Scientist: What kind of surface does the binder cover on this target?

Colleague: A mostly helical one, where greasy side chains sit beside polar and positively charged ones. The target is an RNA polymerase alpha subunit C-terminal domain-containing protein from Flammeovirga, possibly just one domain of it. The binder is a nanobody, whose three CDR loops do much of the contacting. All the structures and effects we discuss are a prediction model's expectations, not measurements, and real binding may differ.

Scientist: Here are the two chains, each numbered straight along its sequence rather than by an antibody scheme.
Target: MLEYSKIILKKVSFDRHLFLKELRKSLGILSINEVLSLRSWGKITFPKFAFMIQNECNKQISTYALVG
Starting binder, the first running best: QVQLQESGGGLVQAGGSLRLSCAASGSTDGILFTGWYRQAPGKEREFVATIFSGGDTGYADSVKGRFTISRDNAKNTVYLQMNSLKPEDTAVYYCAVLIFGRSGSSGFTSYWGQGTQVTVSS

This is the structural model for those sequences.
């Protein structure tokens, strides 16, 4: 799951809008530990999108309190 | 364990401001984040704002730019400053923490306060 998400994000990193779309898709299927890993990896791998990655990942992680 | 007590709710006119407080007591080791959530009548509880142990914050799109979350470590208290309040912000506001590895679990456990009512009149 996480490894596949990394491959997809690399492939779409040429376009900010497409990157955000695919990032949100990945966040919908990843576990909280995978989202934490994706946040760290993504900020290093795509520094031009670091703020976007942090914001989207943090929003997703924050909803985890609602599910237990 | 962790006990959370919210305070600072009340009735305020649209455009007004309120500051909520969440005081934590008990064992706080392993907290990933502390956050605010809200539940309006007839709706599901929703995310509002969080502050992570490292200081990063997160906000729901509906409150970004109007609400600010902050932490006073000396008081073990997290605050939610709510500015430019709208009738749509009317809800019970809950404080919660997410903690890793409690009670021998390899997962995450959430602890919740009792909630504080915020009512925004038009």
């Amino acid at each position: 799951m996480l490894e596949y998400s990394k491959i997809i994000l690399k492939k779409v990193s040429f376009d900010r809008h497409l990157f955000l779309k695919e990032l949100r898709k990945s966040l919908g299927i990843l576990s909280i530990n995978e989202v934490l890993s994706l946040r760290s990896w993504g900020k290093i791998t795509f520094p031009k999108f670091a703020f976007m990655i942090q914001n989207e990942c943090n929003k997703q992680i924050s909803t985890y309190a609602l599910v237990g | 364990q962790v006990q959370l007590q919210e305070s600072g709710g009340g009735l305020v006119q649209a455009g007004g401001s309120l500051r909520l407080s969440c005081a934590a007591s008990g064992s706080t080791d392993g907290i990933l984040f502390t956050g605010w959530y809200r539940q309006a009548p007839g709706k599901e509880r929703e995310f509002v704002a969080t502050i992570f142990s490292g200081g990063d914050t997160g906000y729901a799109d509906s409150v970004k730019g109007r609400f600010t979350i902050s932490r006073d470590n000396a008081k073990n208290t997290v605050y939610l400053q709510m500015n430019s309040l709208k009738p749509e912000d009317t809800a019970v506001y809950y404080c919660a923490v997410l903690i890793f590895g409690r009670s021998g679990s390899s997962g995450f456990t959430s602890y919740w306060g009792q909630g504080t009512q915020v009512t925004v009149s038009s």

Colleague: In the starting model, binder F33 in CDR1 and F52 in CDR2 both meet target I61, and F33 also reaches S62 and A65. L98 and F108 in CDR3 lie against Y64. Framework residues join in: Y37 and W112 near A65 and L66, and D61 in a salt bridge with K59.

Scientist: In a hypothetical where the running best acquires D56H + F108T, which direction would binding move? D56, in CDR2, sits against target Q54, and F108, in CDR3, against I32 and Y64.

Colleague: Downward, most likely; the pair is predicted to be worse, so neither is kept. H56 still meets Q54, but T108 keeps only I32. Elsewhere, D61 loses its salt bridge with K59. Threonine is smaller than phenylalanine and not aromatic, which may explain the lost Y64 contact, but the two replacements can't be separated.

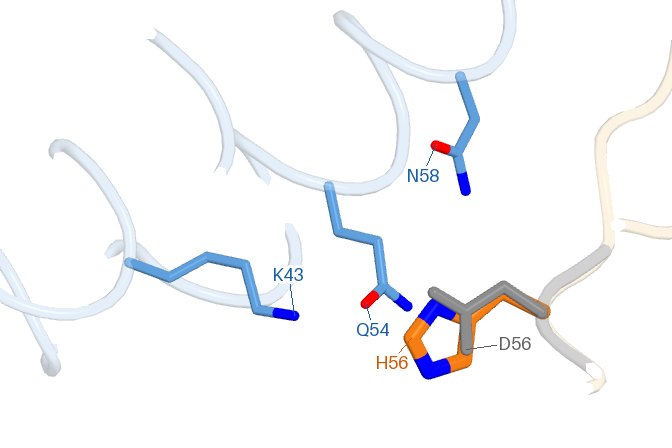
Close-up of D56H with target K43, Q54 and N58; the old side chain is gray, the new one orange and the target's residues blue. These views use one predicted model apiece and draw its polar contacts as dashes; the text follows the consensus of the predictions, so the two can differ.

Scientist: I'm working through a panel of designs and would appreciate your view: does F52S + T57Q + L98V make the binder stick better? F52 covers target N58 and I61, T57 only grazes N58, and L98 lies on Y64 and A65.

Colleague: No, predicted binding gets worse, and the running best stands. S52 has no steady contact, V98 only brushes I61 and A65, and Q57 gains a hydrogen bond from its backbone to N58. F33 also shifts, gaining N58 but losing S62 and A65. Swapping a large aromatic for small, polar serine probably costs greasy contact, though three changes came together.

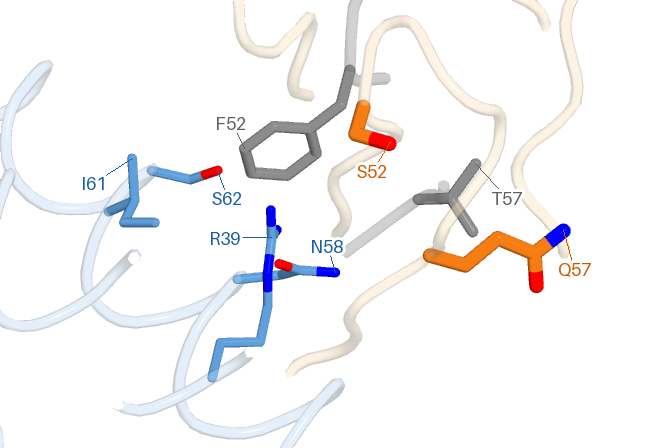
Close-up of T57Q and F52S with target R39, N58, I61 and S62.

Scientist: What's the likely effect of G107R + F108Y + S110T, all in CDR3? G107 touches nothing steadily, F108 meets target I32 and Y64, and S110 rests on A65.

Colleague: Likely no real change, so the running best is kept as it is. Y108 holds both of its neighbors and adds a side-chain hydrogen bond to the backbone of Y64. T110 stays on A65, and R107 finds no partner. Tyrosine probably fits because it is still aromatic while its hydroxyl can hydrogen-bond, but that shows no net benefit here.

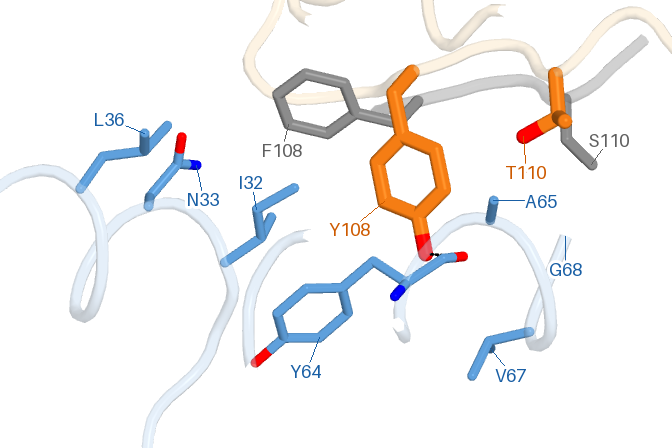
Close-up of F108Y and S110T with target I32, N33, L36, Y64, A65, V67 and G68.

Scientist: If the running best acquires S103L + G104P, which way would binding move? Both positions are in CDR3, and neither old residue has a steady contact with the target.

Colleague: Upward, most likely. This variant is predicted to be better and becomes the running best, so L103 and P104 carry forward. Yet neither new residue touches the target steadily either, so the contacts don't explain the gain. Proline is rigid and might steady the loop, but that is only a guess.

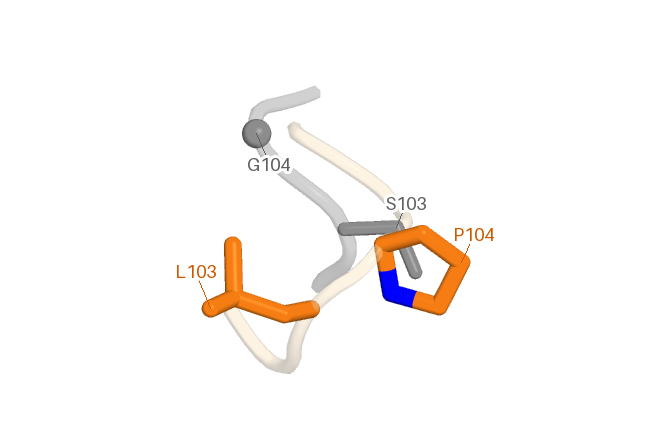
Close-up of S103L and G104P, with no target residue close enough to be drawn.

Scientist: Next in the panel is L98I. In the running best, L98 lightly touches target I32, Y64 and A65. Does the replacement improve binding?

Colleague: No, it makes predicted binding far worse, and L98 stays. I98 rests on A65 but no longer reaches I32 or Y64. F33 and S110 also lose A65, and W112 loses L66. Isoleucine is as greasy as leucine and the same size, so the difference in side-chain shape is the likelier cause.

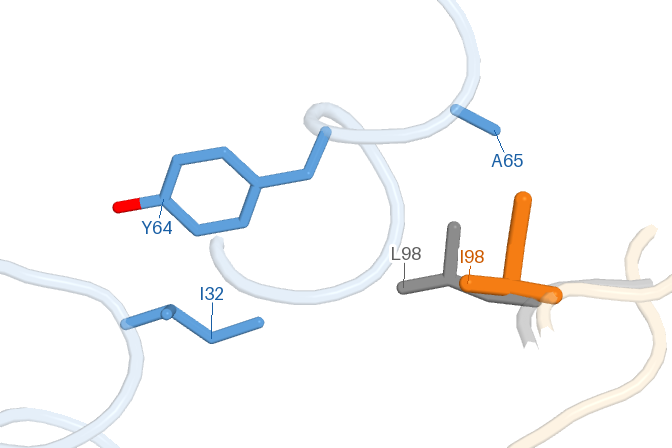
Close-up of L98I with target I32, Y64 and A65.

Scientist: What's the likely effect of S110T alone? S110 sits against target A65.

Colleague: Likely a loss in binding, so S110 remains. T110 keeps the A65 contact, and L32 in CDR1 even gains one with L36, but D61 loses a salt bridge with target R24. That lost charge pairing may contribute, though nothing at position 110 itself accounts for the drop. The same replacement was also part of the flat G107R + F108Y + S110T variant, so its effect seems to depend on context.

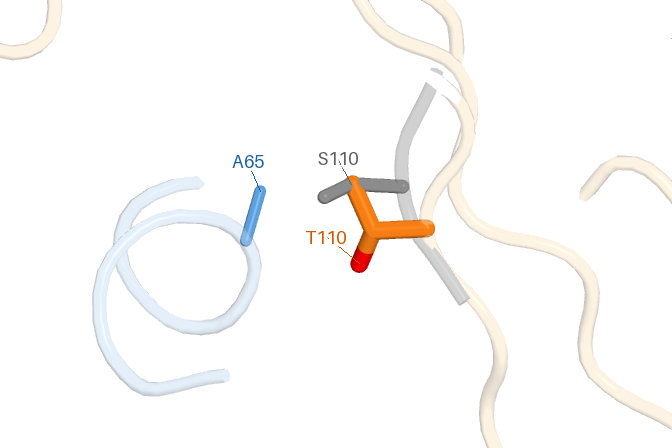
Close-up of S110T with target A65.

Scientist: Suppose the running best takes on F52S + D56Y. F52 now covers target R39, N58 and I61, while D56 meets Q54 and forms a salt bridge with K43. Which direction?

Colleague: Downward, most likely, and by a lot; neither replacement is kept. S52 again has no steady contact. Y56 stays near Q54 but has no charge to pair with K43. F33 once more trades S62 and A65 for N58. The variant probably suffers from losing both an aromatic surface and a negative charge, in shares we can't assign.

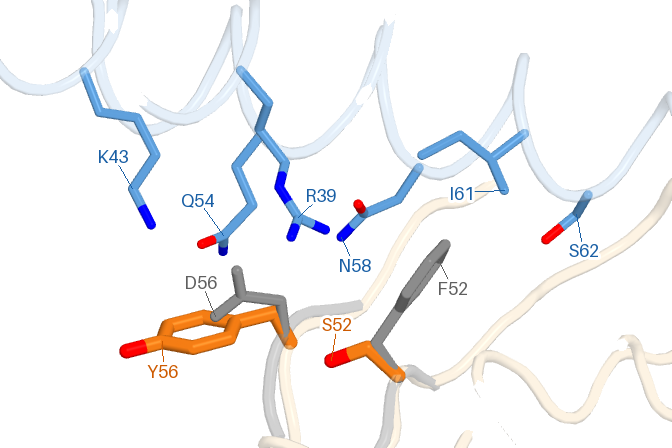
Close-up of D56Y and F52S with target R39, K43, Q54, N58, I61 and S62.

Scientist: Does F33D + T57S make the binder stick better? F33 lies on target I61, S62 and A65, and the backbone of T57 hydrogen-bonds to N58.

Colleague: No, predicted binding becomes far worse, and the running best is unchanged. The model can't place either new residue reliably, so there are no new contacts to interpret. A charged aspartate in place of a greasy phenylalanine is a poor match for I61 and A65, which makes F33D the natural suspect, but T57S was changed with it.

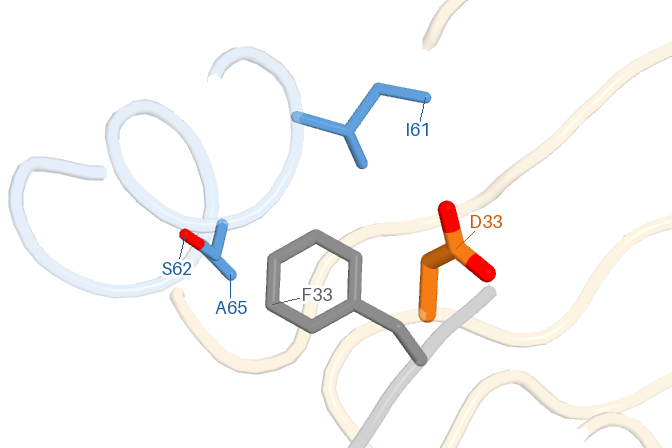
Close-up of F33D with target I61, S62 and A65.

Scientist: What about F33I + F52T + Y59Q? F33 has the same three neighbors, F52 covers target R39, N58 and I61, and the backbone of Y59 hydrogen-bonds to N55.

Colleague: Likely a large loss in binding, so all three original residues stay. Again the model gives no dependable placement for the new ones. All three replacements remove an aromatic ring, which probably strips away contact surface, but the variant can't say which one matters most.

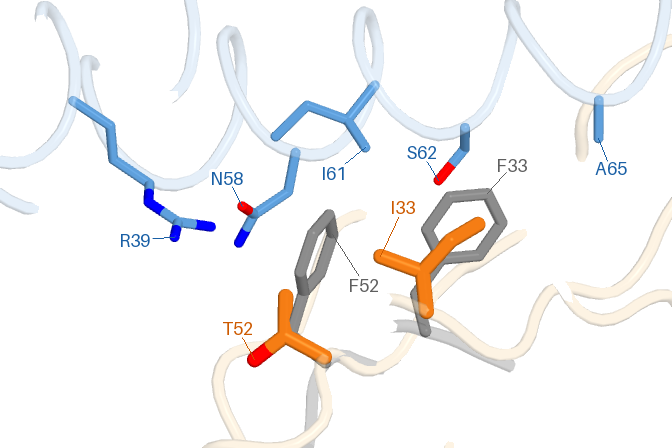
Close-up of F33I and F52T with target R39, N58, I61, S62 and A65.

Scientist: In a hypothetical where the running best acquires L98P, where does binding go? L98 still has its light contacts with target I32, Y64 and A65.

Colleague: Downward, most likely, so L98 is retained. P98 has no steady contact with the target, although F108 picks up Y64. Proline is smaller and more rigid than leucine, so it probably can't cover the same greasy spot.

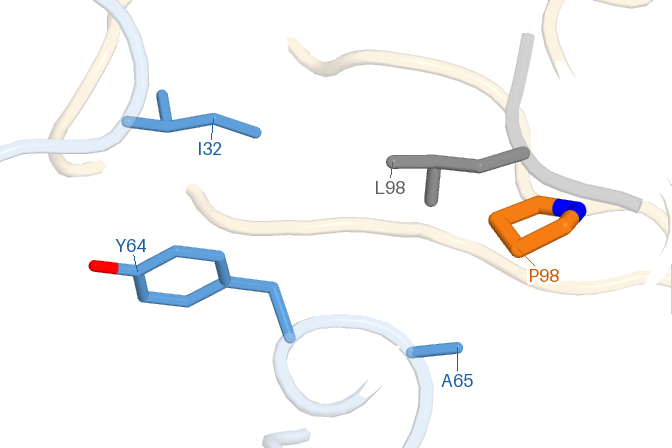
Close-up of L98P with target I32, Y64 and A65.

Scientist: Would F52I + Y59N + F108Y help? F52 covers target R39, N58 and I61, Y59 has its backbone hydrogen bond to N55, and F108 meets I32.

Colleague: No, predicted binding gets far worse, and nothing is carried forward. None of the new residues has a trustworthy position. I52 is greasy but not aromatic, so grease alone may not be enough there. F108Y was also in a variant that stayed flat, which turns suspicion toward the other two without proving it.

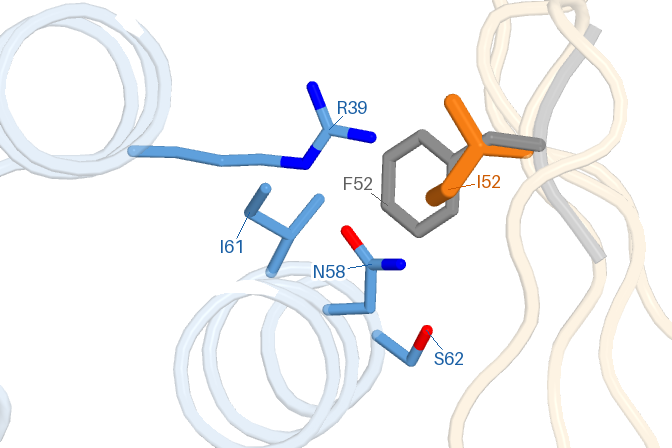
Close-up of F52I with target R39, N58, I61 and S62.

Scientist: What's the likely effect of G58A? G58, in CDR2, only brushes target N55 and N58.

Colleague: Likely a gain in binding. The variant becomes the running best, now carrying A58 along with L103 and P104. A58 settles against N58 and K59. Nearby, D56 gives up its salt bridge with K43 but gains a hydrogen bond to N58, while T57 loses its backbone bond there. L32 reaches L36, and S110 hydrogen-bonds to the backbone of A65. Alanine's small methyl group probably adds contact without crowding.

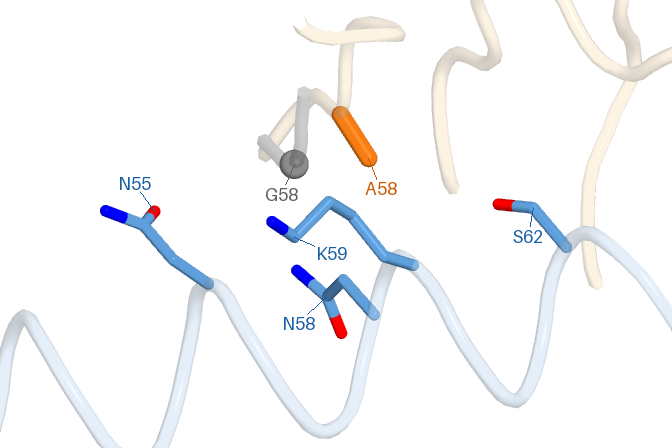
Close-up of G58A with target N55, N58, K59 and S62.

Scientist: And S106G, where S106 in CDR3 has no steady contact with the target? Which way does that move the running best?

Colleague: Probably nowhere; predicted binding stays flat, and S106 stays for now. G106 has no steady contact either. L98 gains A65, and F100 gains I32 and N33, but these don't add up to a predicted improvement. Removing a side chain that touched nothing probably costs little.

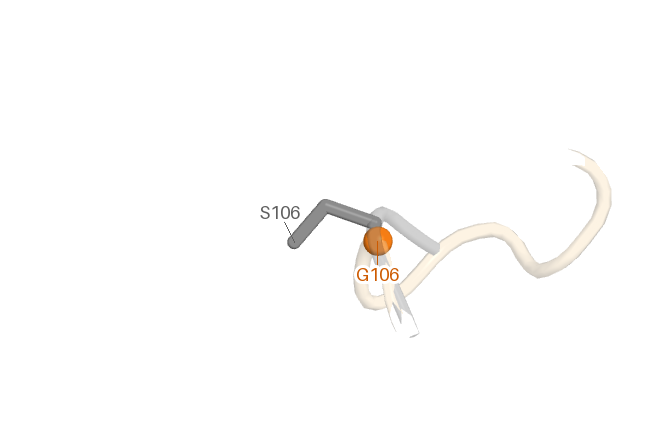
Close-up of S106G, with no target residue close enough to be drawn.

Scientist: Does F52T + D56T improve things? F52 covers target N58 and I61, and D56 sits on Q54 with a hydrogen bond to N58.

Colleague: No, it makes predicted binding far worse, and the running best holds. T52 only skims N58. T56 keeps Q54 but not the hydrogen bond. F33 swaps S62 and A65 for N58, and L32 loses L36. Threonine offers neither phenylalanine's aromatic surface nor aspartate's charge, a likely double cost.

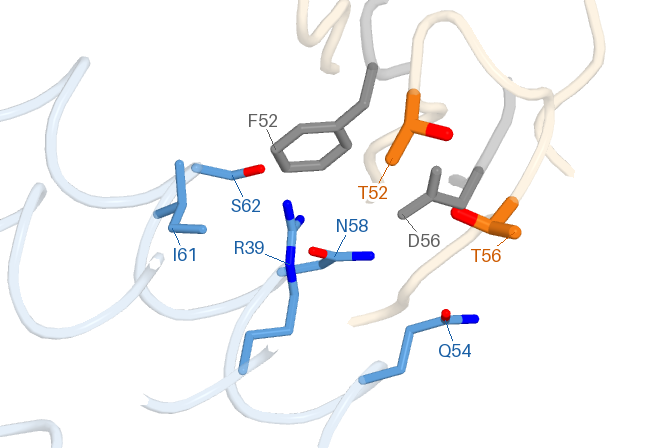
Close-up of D56T and F52T with target R39, Q54, N58, I61 and S62.

Scientist: What's the likely effect of F52T + T57Y? F52 has the same contacts, and T57 just grazes target N58.

Colleague: Likely a loss in binding, so neither is adopted. T52 makes only light contact with R39 and N58, while the backbone of Y57 hydrogen-bonds to Q54. F33 again gives up S62 and A65 for N58. Whatever Y57 adds apparently doesn't make up for the aromatic surface lost at 52, though the pair was tried only together.

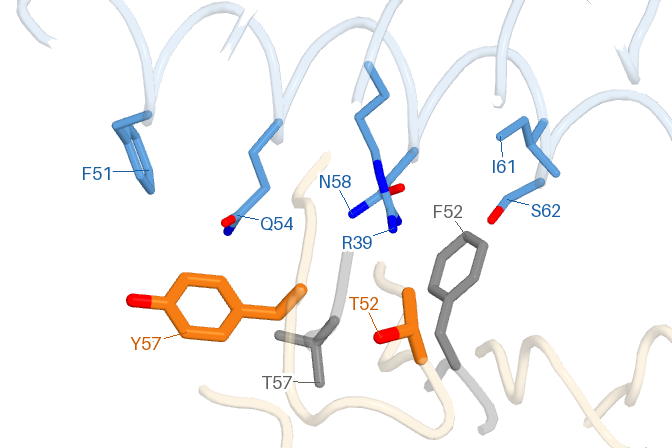
Close-up of F52T and T57Y with target R39, Q54, N58, I61 and S62.

Scientist: Suppose the running best acquires F100L + S106G + F108Y. F100 and S106 have no steady contacts, and F108 meets target I32 and L36. Which direction?

Colleague: Upward, most likely. The variant becomes the running best, and all three replacements carry forward. L100 now lies on L36, and G106 lightly touches N33. Y108 meets I32 and Y64 and hydrogen-bonds through its side chain to the backbone of Y64. L98 gains I32 and A65, while S110 loses its hydrogen bond. Greasy L100 meeting greasy L36 is a plausible contributor. S106G alone was flat, but the variant doesn't show how the credit divides.

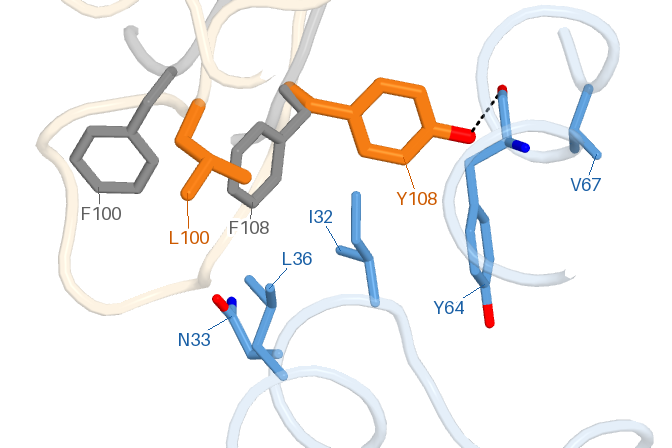
Close-up of F108Y and F100L with target I32, N33, L36, Y64 and V67.

Scientist: Does I99R make this binder stick better? I99, in CDR3, has no steady contact with the target.

Colleague: No, predicted binding stays roughly where it was, so I99 is kept. R99 makes no steady contact either. The added charge finds no partner on the target, which fits the absence of any real effect.

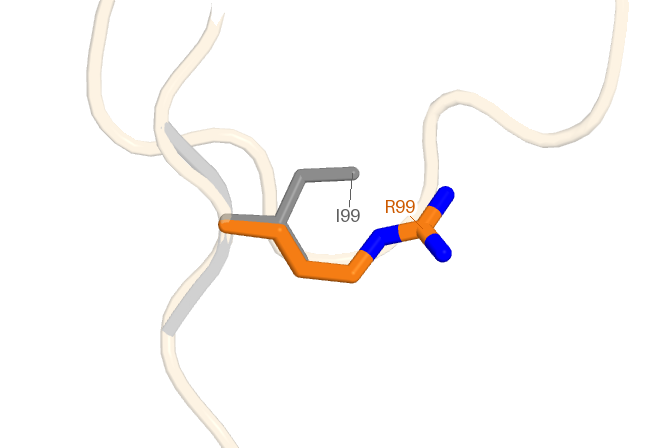
Close-up of I99R, with no target residue close enough to be drawn.

Scientist: So which design is the overall best?

Colleague: The one carrying G58A + F100L + S103L + G104P + S106G + F108Y, predicted to bind far better than the start.
Overall best binder: QVQLQESGGGLVQAGGSLRLSCAASGSTDGILFTGWYRQAPGKEREFVATIFSGGDTAYADSVKGRFTISRDNAKNTVYLQMNSLKPEDTAVYYCAVLILGRLPSGGYTSYWGQGTQVTVSS

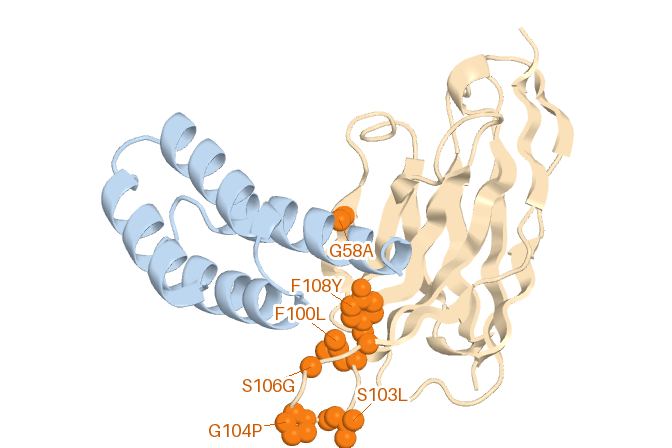
The whole final complex, with the target pale blue, the binder pale orange and the side chains that differ from the start shown as orange spheres.

Scientist: What does this target want from a binder?

Colleague: The predictions favor large aromatics in the middle: F33 against target I61, S62 and A65, and F52 against N58 and I61. Serine, threonine and isoleucine at 52 all appear in losing variants, as do aspartate and isoleucine at 33, though always with other replacements. Position 98 is clearer: isoleucine and proline each lose on their own, so leucine is favored against I32, Y64 and A65.

Scientist: And around that center?

Colleague: At 56, keep the negative charge; in the final model D56 pairs with R39 and hydrogen-bonds to N58. Histidine, tyrosine and threonine there all sit in losing combinations. At 58, a small alanine is favored over glycine. At 108, an aromatic looks suitable, and tyrosine can add a hydrogen bond, but its own effect was never isolated. L100 against L36 is promising with the same caveat. S110 is the safer choice, since threonine loses alone.

Scientist: What should a designer avoid?

Colleague: Trimming or charging the greasy center, and expecting much from residues that don't reach the target, as I99R suggests. S103L + G104P is the exception, a predicted gain the contacts leave unexplained. Y37, R45, F47, T50, D61 and W112 also contact the target in the final model, but none was varied, so keeping them is caution rather than a tested lesson.